# Fitting a helical minibinder to a GNAT family acetyltransferase

A surface that mixes acidic, basic and greasy side chains poses a double problem. A binder must cover the nonpolar patches, and it must also offer each charge it shields from water a suitable partner. Such a site, spread across strands and neighboring helices, was the one addressed here on a GNAT family N-acetyltransferase from Metabacillus fastidiosus.

Target sequence: MIRKIDLHNEIYPLLELQKKSYAVEAQLINFPNLPPLKDNVLTLQNSGETFIGYFLNDELAGVLSYENNQNILDICRLFVDPVHFRKGIAGALLNYIVKTAPFAKAVVATGSANIPAIHLYKKLGFIIKEQMFIENGLSIVKLELKN

Starting sequence of the 94-residue minibinder: MSREERLRRAAELLREARRAFEERDYPRFLAAVREAEEVMGLADEDREEDLDRAERKVKKNPESESAQMALRVALAIYSQALRRYLREVEELRR

This is the structural model for those sequences.
Amino acid sequence: MIRKIDLHNEIYPLLELQKKSYAVEAQLINFPNLPPLKDNVLTLQNSGETFIGYFLNDELAGVLSYENNQNILDICRLFVDPVHFRKGIAGALLNYIVKTAPFAKAVVATGSANIPAIHLYKKLGFIIKEQMFIENGLSIVKLELKN
Amino acid sequence: MSREERLRRAAELLREARRAFEERDYPRFLAAVREAEEVMGLADEDREEDLDRAERKVKKNPESESAQMALRVALAIYSQALRRYLREVEELRR
Repeated sequence: MIRKIDLHNEIYPLLELQKKSYAVEAQLINFPNLPPLKDNVLTLQNSGETFIGYFLNDELAGVLSYENNQNILDICRLFVDPVHFRKGIAGALLNYIVKTAPFAKAVVATGSANIPAIHLYKKLGFIIKEQMFIENGLSIVKLELKN
Repeated sequence: MSREERLRRAAELLREARRAFEERDYPRFLAAVREAEEVMGLADEDREEDLDRAERKVKKNPESESAQMALRVALAIYSQALRRYLREVEELRR
């Protein structure tokens, strides 16, 4: 079940899942200060992002957030509950948004060390467009999919 | 403006941009890089769009570290361009 998340009524399950999931990513890329780990209710609600959720038996199992401005689909977040890894949830969320949202191009950024995420994006047709150093322990790749 | 004058002006702007970036004076950095790009004929709409999106995220949500990181990423792209431009201009002036 993929549907929009209600940022008023579902904010606490969303925030809890975000923290749980990005803690695993922070460990994977050896960068403990990932910005999503510092979100609170207000920073999520004020993001201006649309959040869609993958639900399993009324349990939120995965999340994709995006903005769509001027035909650019900006994929801002993609995370899955670690207990539901390898169930195709991240791929399902990506396919859903790429097939249902209008865009001239989709963009996403992730840590260069996040090999599983990069592999997933490439499998769906994204191409690496930029790689850049941000600080010690963090390099970023930007990927793009043209429609 | 002659080609030599254009390259000399671009080099001055790029060195100013590098100094501004080291001082974390990002408005001065961006102004200098953008002027250098104009002098060199190298403006890039994709970088401008990326920067505009990141600036809007920060304006909308100043407390968000995710928004601040988006701006840092957009600035890093300009910083990479600056380093590339400096190498190219130095090569052309030799």

All structures and binding changes below were computed, with each outcome reflecting how a structure prediction model rated the interface, and none was measured.

In the starting design, the binder's helix 3 presented mostly charged side chains to the target's strands. A short loop passed the target's T43 and N46, and helix 4 lay across its P35, M132, I134, L138 and I140. Each mutant was made from the running best and compared with it.

## N61E

When N61E was introduced into the starting design, predicted binding declined sharply. The binder's N61, in the loop between helices 3 and 4, had hydrogen-bonded to the backbone of the target's T43 and rested against its N46. With glutamate there, the model could not place the binder reliably. A longer, charged side chain probably suited this close polar contact poorly, and the swap was dropped.

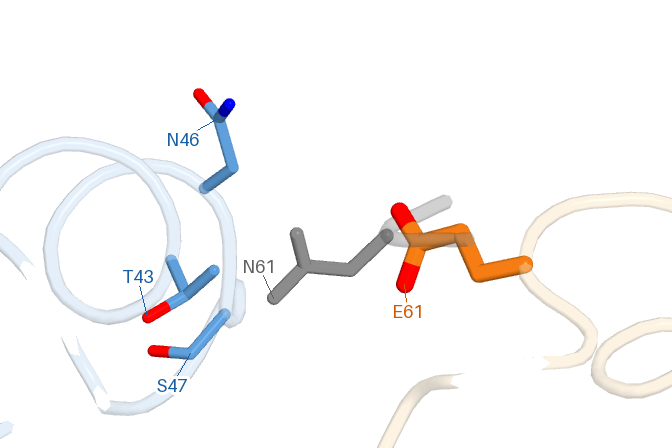
N61E, laid onto the earlier design's pose, beside the target's T43, N46 and S47, with the old side chain gray, the new one orange and target residues blue. These views use one predicted model apiece and draw its polar contacts as dashes; the text follows the consensus of the predictions, so the two can differ.

## R72M

R72M likely disfavored complex formation. The binder's R72, on helix 4, had formed a salt bridge with the target's E135, whereas methionine only grazed the target's I134. The binder's Q80 gained a hydrogen bond to the target's E130, but other contacts with the target's E67 and L138 were lost. Methionine offers length without charge, which suggested that the charge mattered. Arginine stayed.

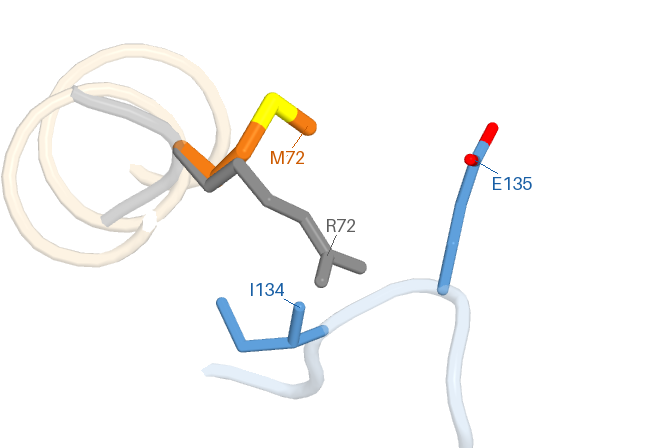
R72M near the target's I134 and E135.

## N61D

The binder with N61D was predicted to be a far weaker hit than the running best. Again no dependable pose emerged to preserve the contacts with the target's T43 and N46. Aspartate is nearly the size of asparagine, so extra length could not account for both substitutions. The likelier requirement was the neutral amide, which can donate a hydrogen bond to a backbone carbonyl as a carboxylate cannot. N61 was retained.

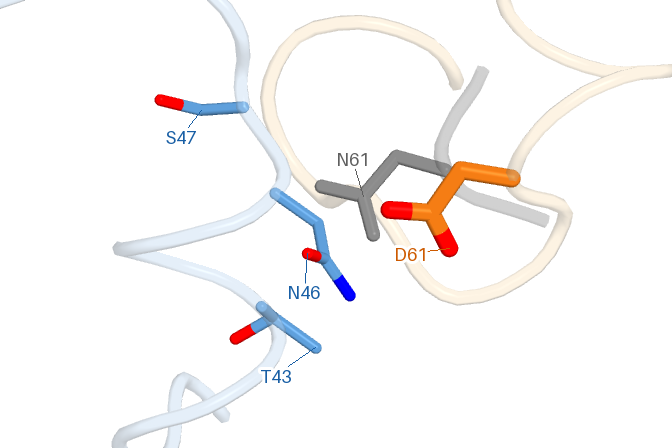
N61D, laid onto the earlier design's pose, beside the target's T43, N46 and S47.

## E49A and E65P

The mutant carrying E49A and E65P was predicted to bind the target less strongly than the running best. On binder helix 3, alanine gave up the contact E49 had made with the target's I72. Early in helix 4, proline still touched the target's P35 and K38 but could not keep glutamate's salt bridge to K38. The binder's K57 and K60 also let go of the target's E67. Either swap could have been responsible, and neither was kept.

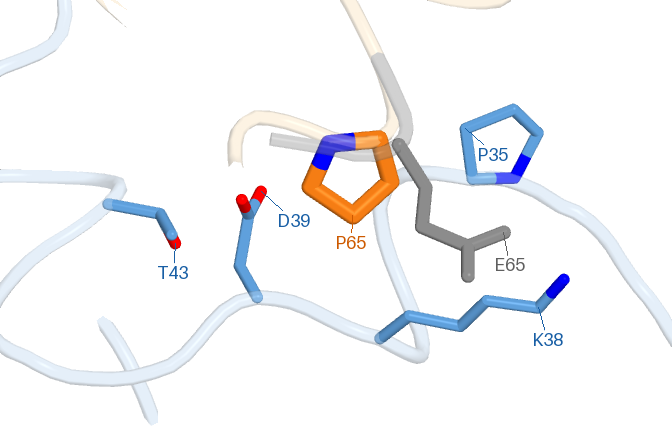
E65P with the target's P35, K38, D39 and T43.

## K60R

The K60R mutant was built from the running best and, in the model, bound neither more nor less strongly. At the end of binder helix 3, arginine preserved lysine's salt bridge to the target's E67. It also lay against the target's S47 and G48, hydrogen-bonding to the S47 backbone. The binder's K57 meanwhile lost its own bridge to E67, so gain and loss may have cancelled. The starting design remained the running best.

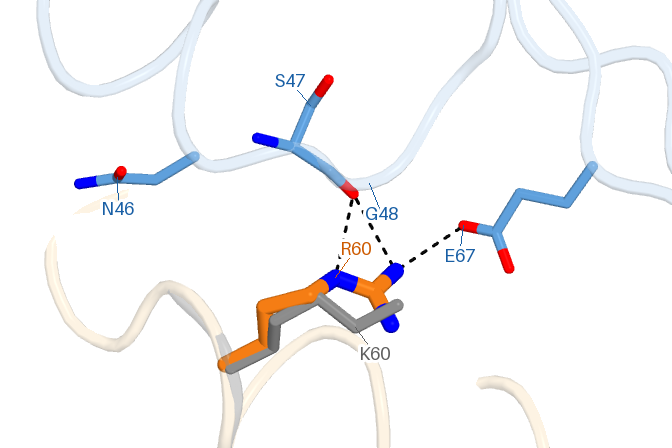
K60R with the target's N46, S47, G48 and E67.

## M69I

With M69I, the predicted interaction was severely undermined. The binder's M69, on helix 4, had nestled among the target's P35, I134 and L138, and the isoleucine mutant could not be docked with any certainty. Both residues are hydrophobic, so shape was the probable cause: methionine is long and flexible, while isoleucine branches next to the backbone and has less reach. The swap was discarded.

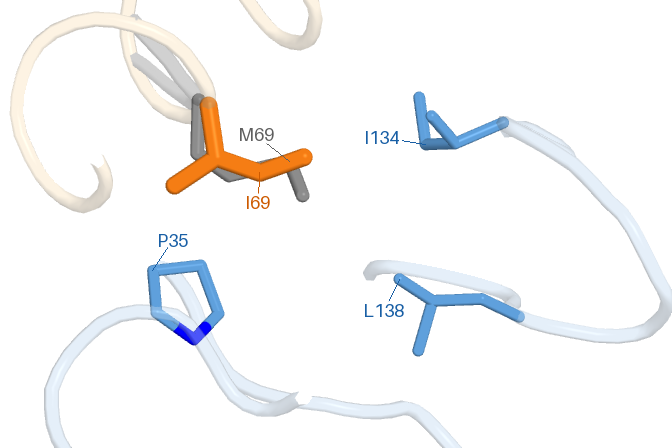
M69I among the target's P35, I134 and L138.

## R53K and I77V

When R53K and I77V were introduced together, modelled binding fell steeply. The binder's R53, on helix 3, had leaned on the target's I72 and paired with its D74. Lysine paired with D74 and E67 but left I72, while the binder's K57 traded the target's D74 for its E49, and K60 lost E67. On helix 4, valine kept isoleucine's contacts with the target's E130 and M132, though the binder's M69 slipped off the target's I134. The reshuffled charge network may have been costly, but the two swaps were not separated, and both were dropped.

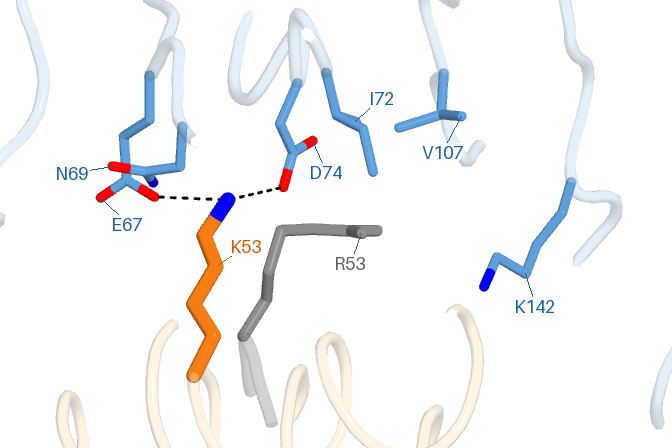
R53K with the target's E67, N69, I72, D74, V107 and K142.

## D46S and S66T

D46S with S66T likely disfavored complex formation. The binder's D46, on helix 3, had formed a salt bridge with the target's K105, and serine merely brushed that residue. At binder position 66 on helix 4, serine and threonine alike skimmed the target's P35, P36, D39 and R77. The missing charge pair was the more visible explanation, although it was not tested alone. Neither swap went forward.

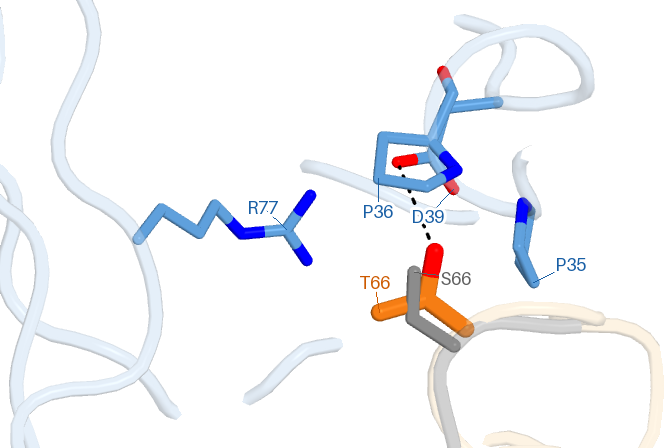
S66T near the target's P35, P36, D39 and R77.

## Y78W

The binder with Y78W was a stronger predicted hit than the running best. Neither tyrosine nor tryptophan at this helix 4 position made lasting contact with the target. The binder's Q80 gained a hydrogen bond to the target's E130, but that bond had also appeared with R72M, so the contacts did not fully explain the gain. The larger ring may have adjusted the binder's own packing. This mutant became the running best.

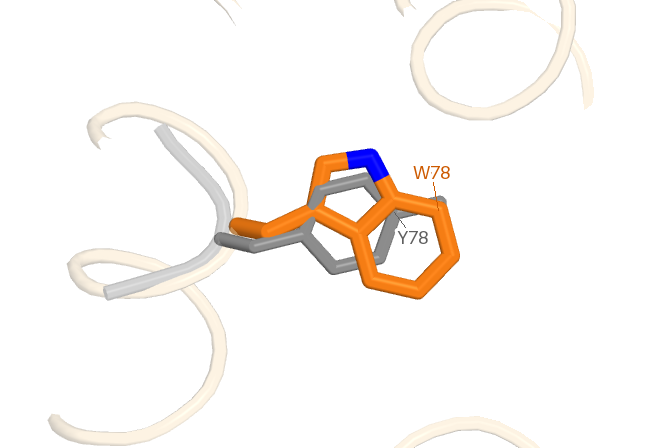
Y78W, with no target residue close enough to be drawn.

## S79T

Assessed against the new running best, the S79T mutant was expected to bind less strongly. Both side chains at this position on binder helix 4 stayed clear of the target, and the contacts offered no explanation. Threonine's branched side chain may have sat less comfortably in the helix. Serine was kept.

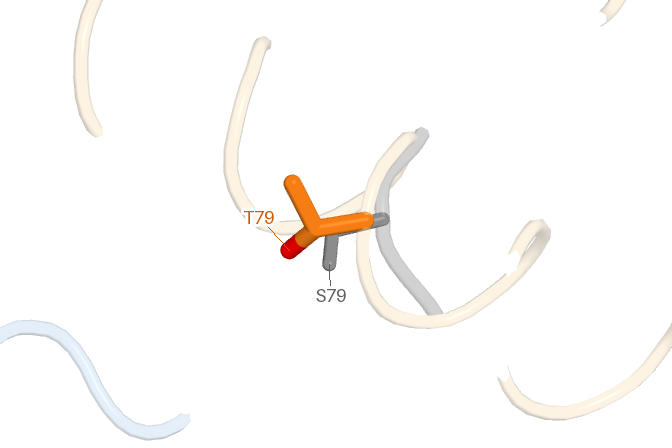
S79T, with no target residue near enough to be shown.

## R72L

The R72L mutant, built from the running best, was the weaker binder in the prediction. Here the binder's R72 had both paired with the target's E135 and hydrogen-bonded to the backbone of its I134. Leucine could do neither and only skimmed I134. The binder's R24 took up a salt bridge to E135, apparently without making good the loss, and its M69 again left the target's L138. As with methionine, a nonpolar group seemed a poor match for an acidic neighbor, and the swap was dropped.

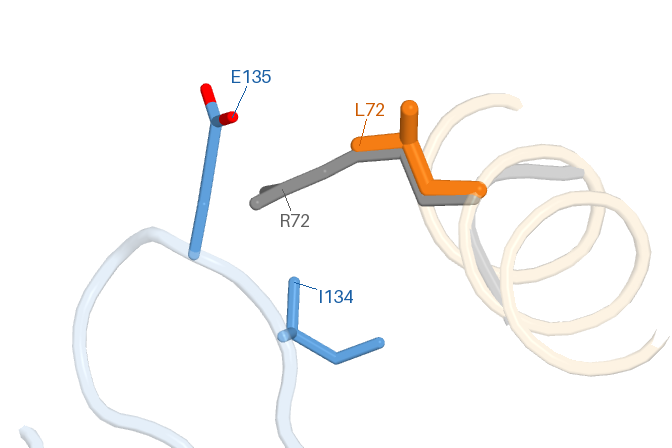
R72L near the target's I134 and E135.

## M69A

Owing to M69A, the computed interaction was undermined. Alanine still touched the target's P35 but no longer reached its I134 or L138. Farther along binder helix 4, V73 lost the target's M132 and I134, and R72 lost its bridge to E135. Taken with the isoleucine result, this suggested that methionine's reach helped seat the whole helix, so M69 stayed.

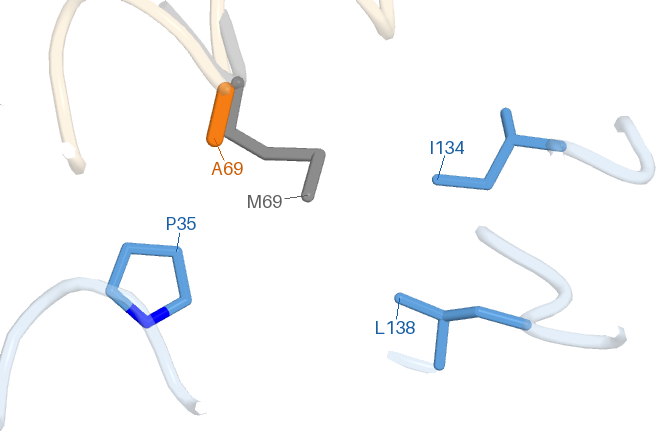
M69A among the target's P35, I134 and L138.

## K60R and I77R

When K60R and I77R were introduced into the running best, predicted binding improved. The binder's R60 again added the target's S47 and G48 to its pairing with E67. On helix 4, the binder's R77 kept isoleucine's contacts with the target's E130 and M132 and added a salt bridge to E130, despite lying near the like-charged K142. Elsewhere, the binder's D46 gained a bridge to the target's K142 and its Q80 bonded to the target's F133 backbone, while its V73 lost M132.

Arginine plausibly suited position 77 because its aliphatic stem can cover a nonpolar neighbor while its tip meets an acid. K60R alone had been neutral, which pointed toward I77R, but that test preceded Y78W and I77R was never tried alone. Both swaps were carried forward.

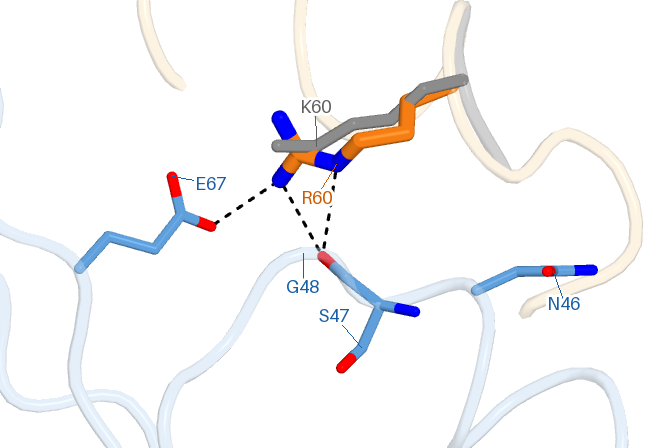
K60R with the target's N46, S47, G48 and E67.

## R56Q

R56Q likely left complex formation unaffected. The binder's R56, on helix 3, had only glanced off the target's N69, and glutamine made no persistent contact. The binder's R53 regained its contact with the target's I72. Position 56 appeared to be peripheral, and the running best was unchanged.

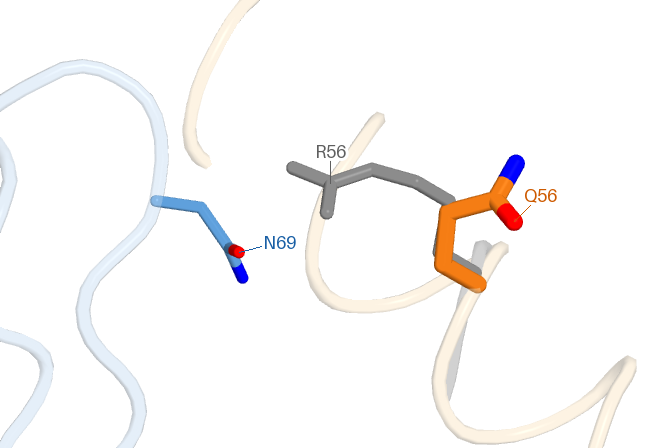
R56Q near the target's N69.

## N61Y and S66D

The binder with N61Y and S66D was a much weaker predicted hit, and its placement on the target was uncertain. A bulky ring replaced the loop amide that had met the target's T43 and N46, while a new negative charge on helix 4 entered a position near the target's D39 and R77. The result fitted the earlier sensitivity of binder position 61, but S66D may have contributed. Both were set aside.

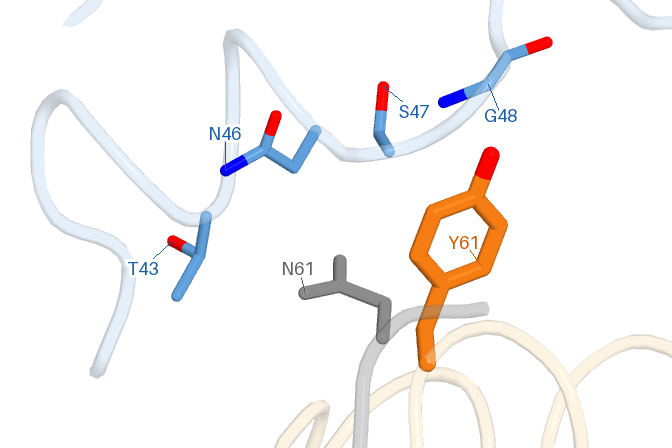
N61Y beside the target's T43, N46, S47 and G48.

## A36L and R72G

The mutant combining A36L and R72G was predicted to bind far less strongly than the running best. Position 36, on binder helix 2, made no regular target contact with either side chain. Glycine at 72 removed the salt bridge to the target's E135, and the binder's D46 lost its bridge to the target's K142. Glycine may also have loosened helix 4, or leucine may have crowded the binder's fold. Their shares could not be assigned, and neither was kept.

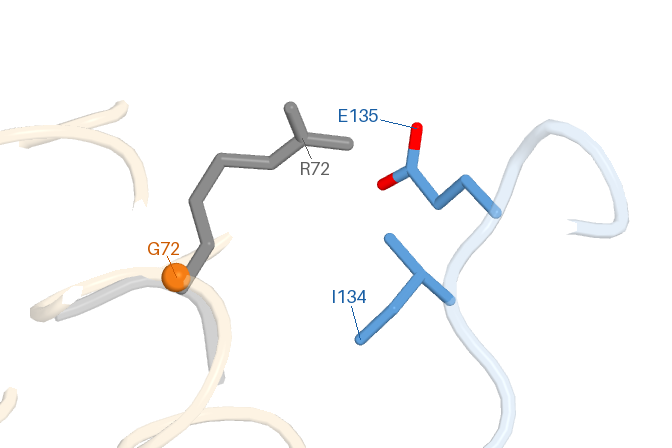
R72G near the target's I134 and E135.

## What this target wants from a binder

The best design overall carried K60R, I77R and Y78W. It was predicted to bind far better than the start, with a confidently modelled interface.

Final sequence: MSREERLRRAAELLREARRAFEERDYPRFLAAVREAEEVMGLADEDREEDLDRAERKVKRNPESESAQMALRVALARWSQALRRYLREVEELRR

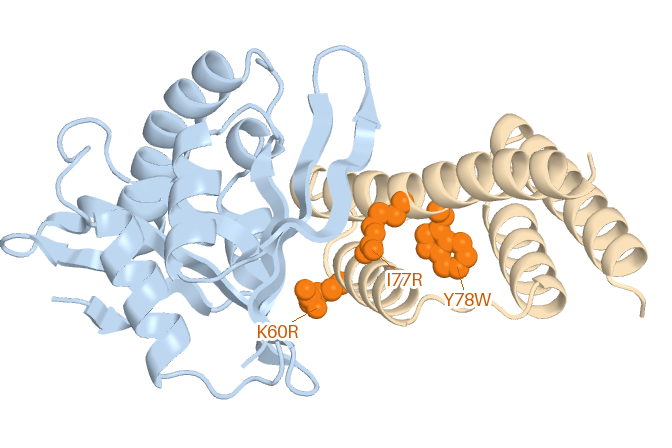
The final complex, with the target pale blue, the binder pale orange and the side chains that differ from the start as orange spheres.

The predictions favored three binder residues most clearly: a small neutral amide, N61, against the target's T43 and N46; a long, unbranched hydrophobe, M69, by its P35 and L138; and a positive charge, R72, opposite its E135. The binder's V73 and A76 extended the nonpolar cover over the target's I134, I140 and M132.

Around these, the favored design matched charges, though this evidence came from paired swaps or the modelled contacts alone. The binder's acidic D46, E49 and D50 faced the target's K105 and K142, and its E65 faced K38. Its basic K57 and R60 served the target's D74 and E67, with R53 lying against D74, and its R77 met the target's E130.

The predictions argued against acids at binder position 61, short or branched replacements at 69, and nonpolar residues at 72. Even without touching the target, helix 4 positions mattered: the model preferred tryptophan to tyrosine at 78 and serine to threonine at 79.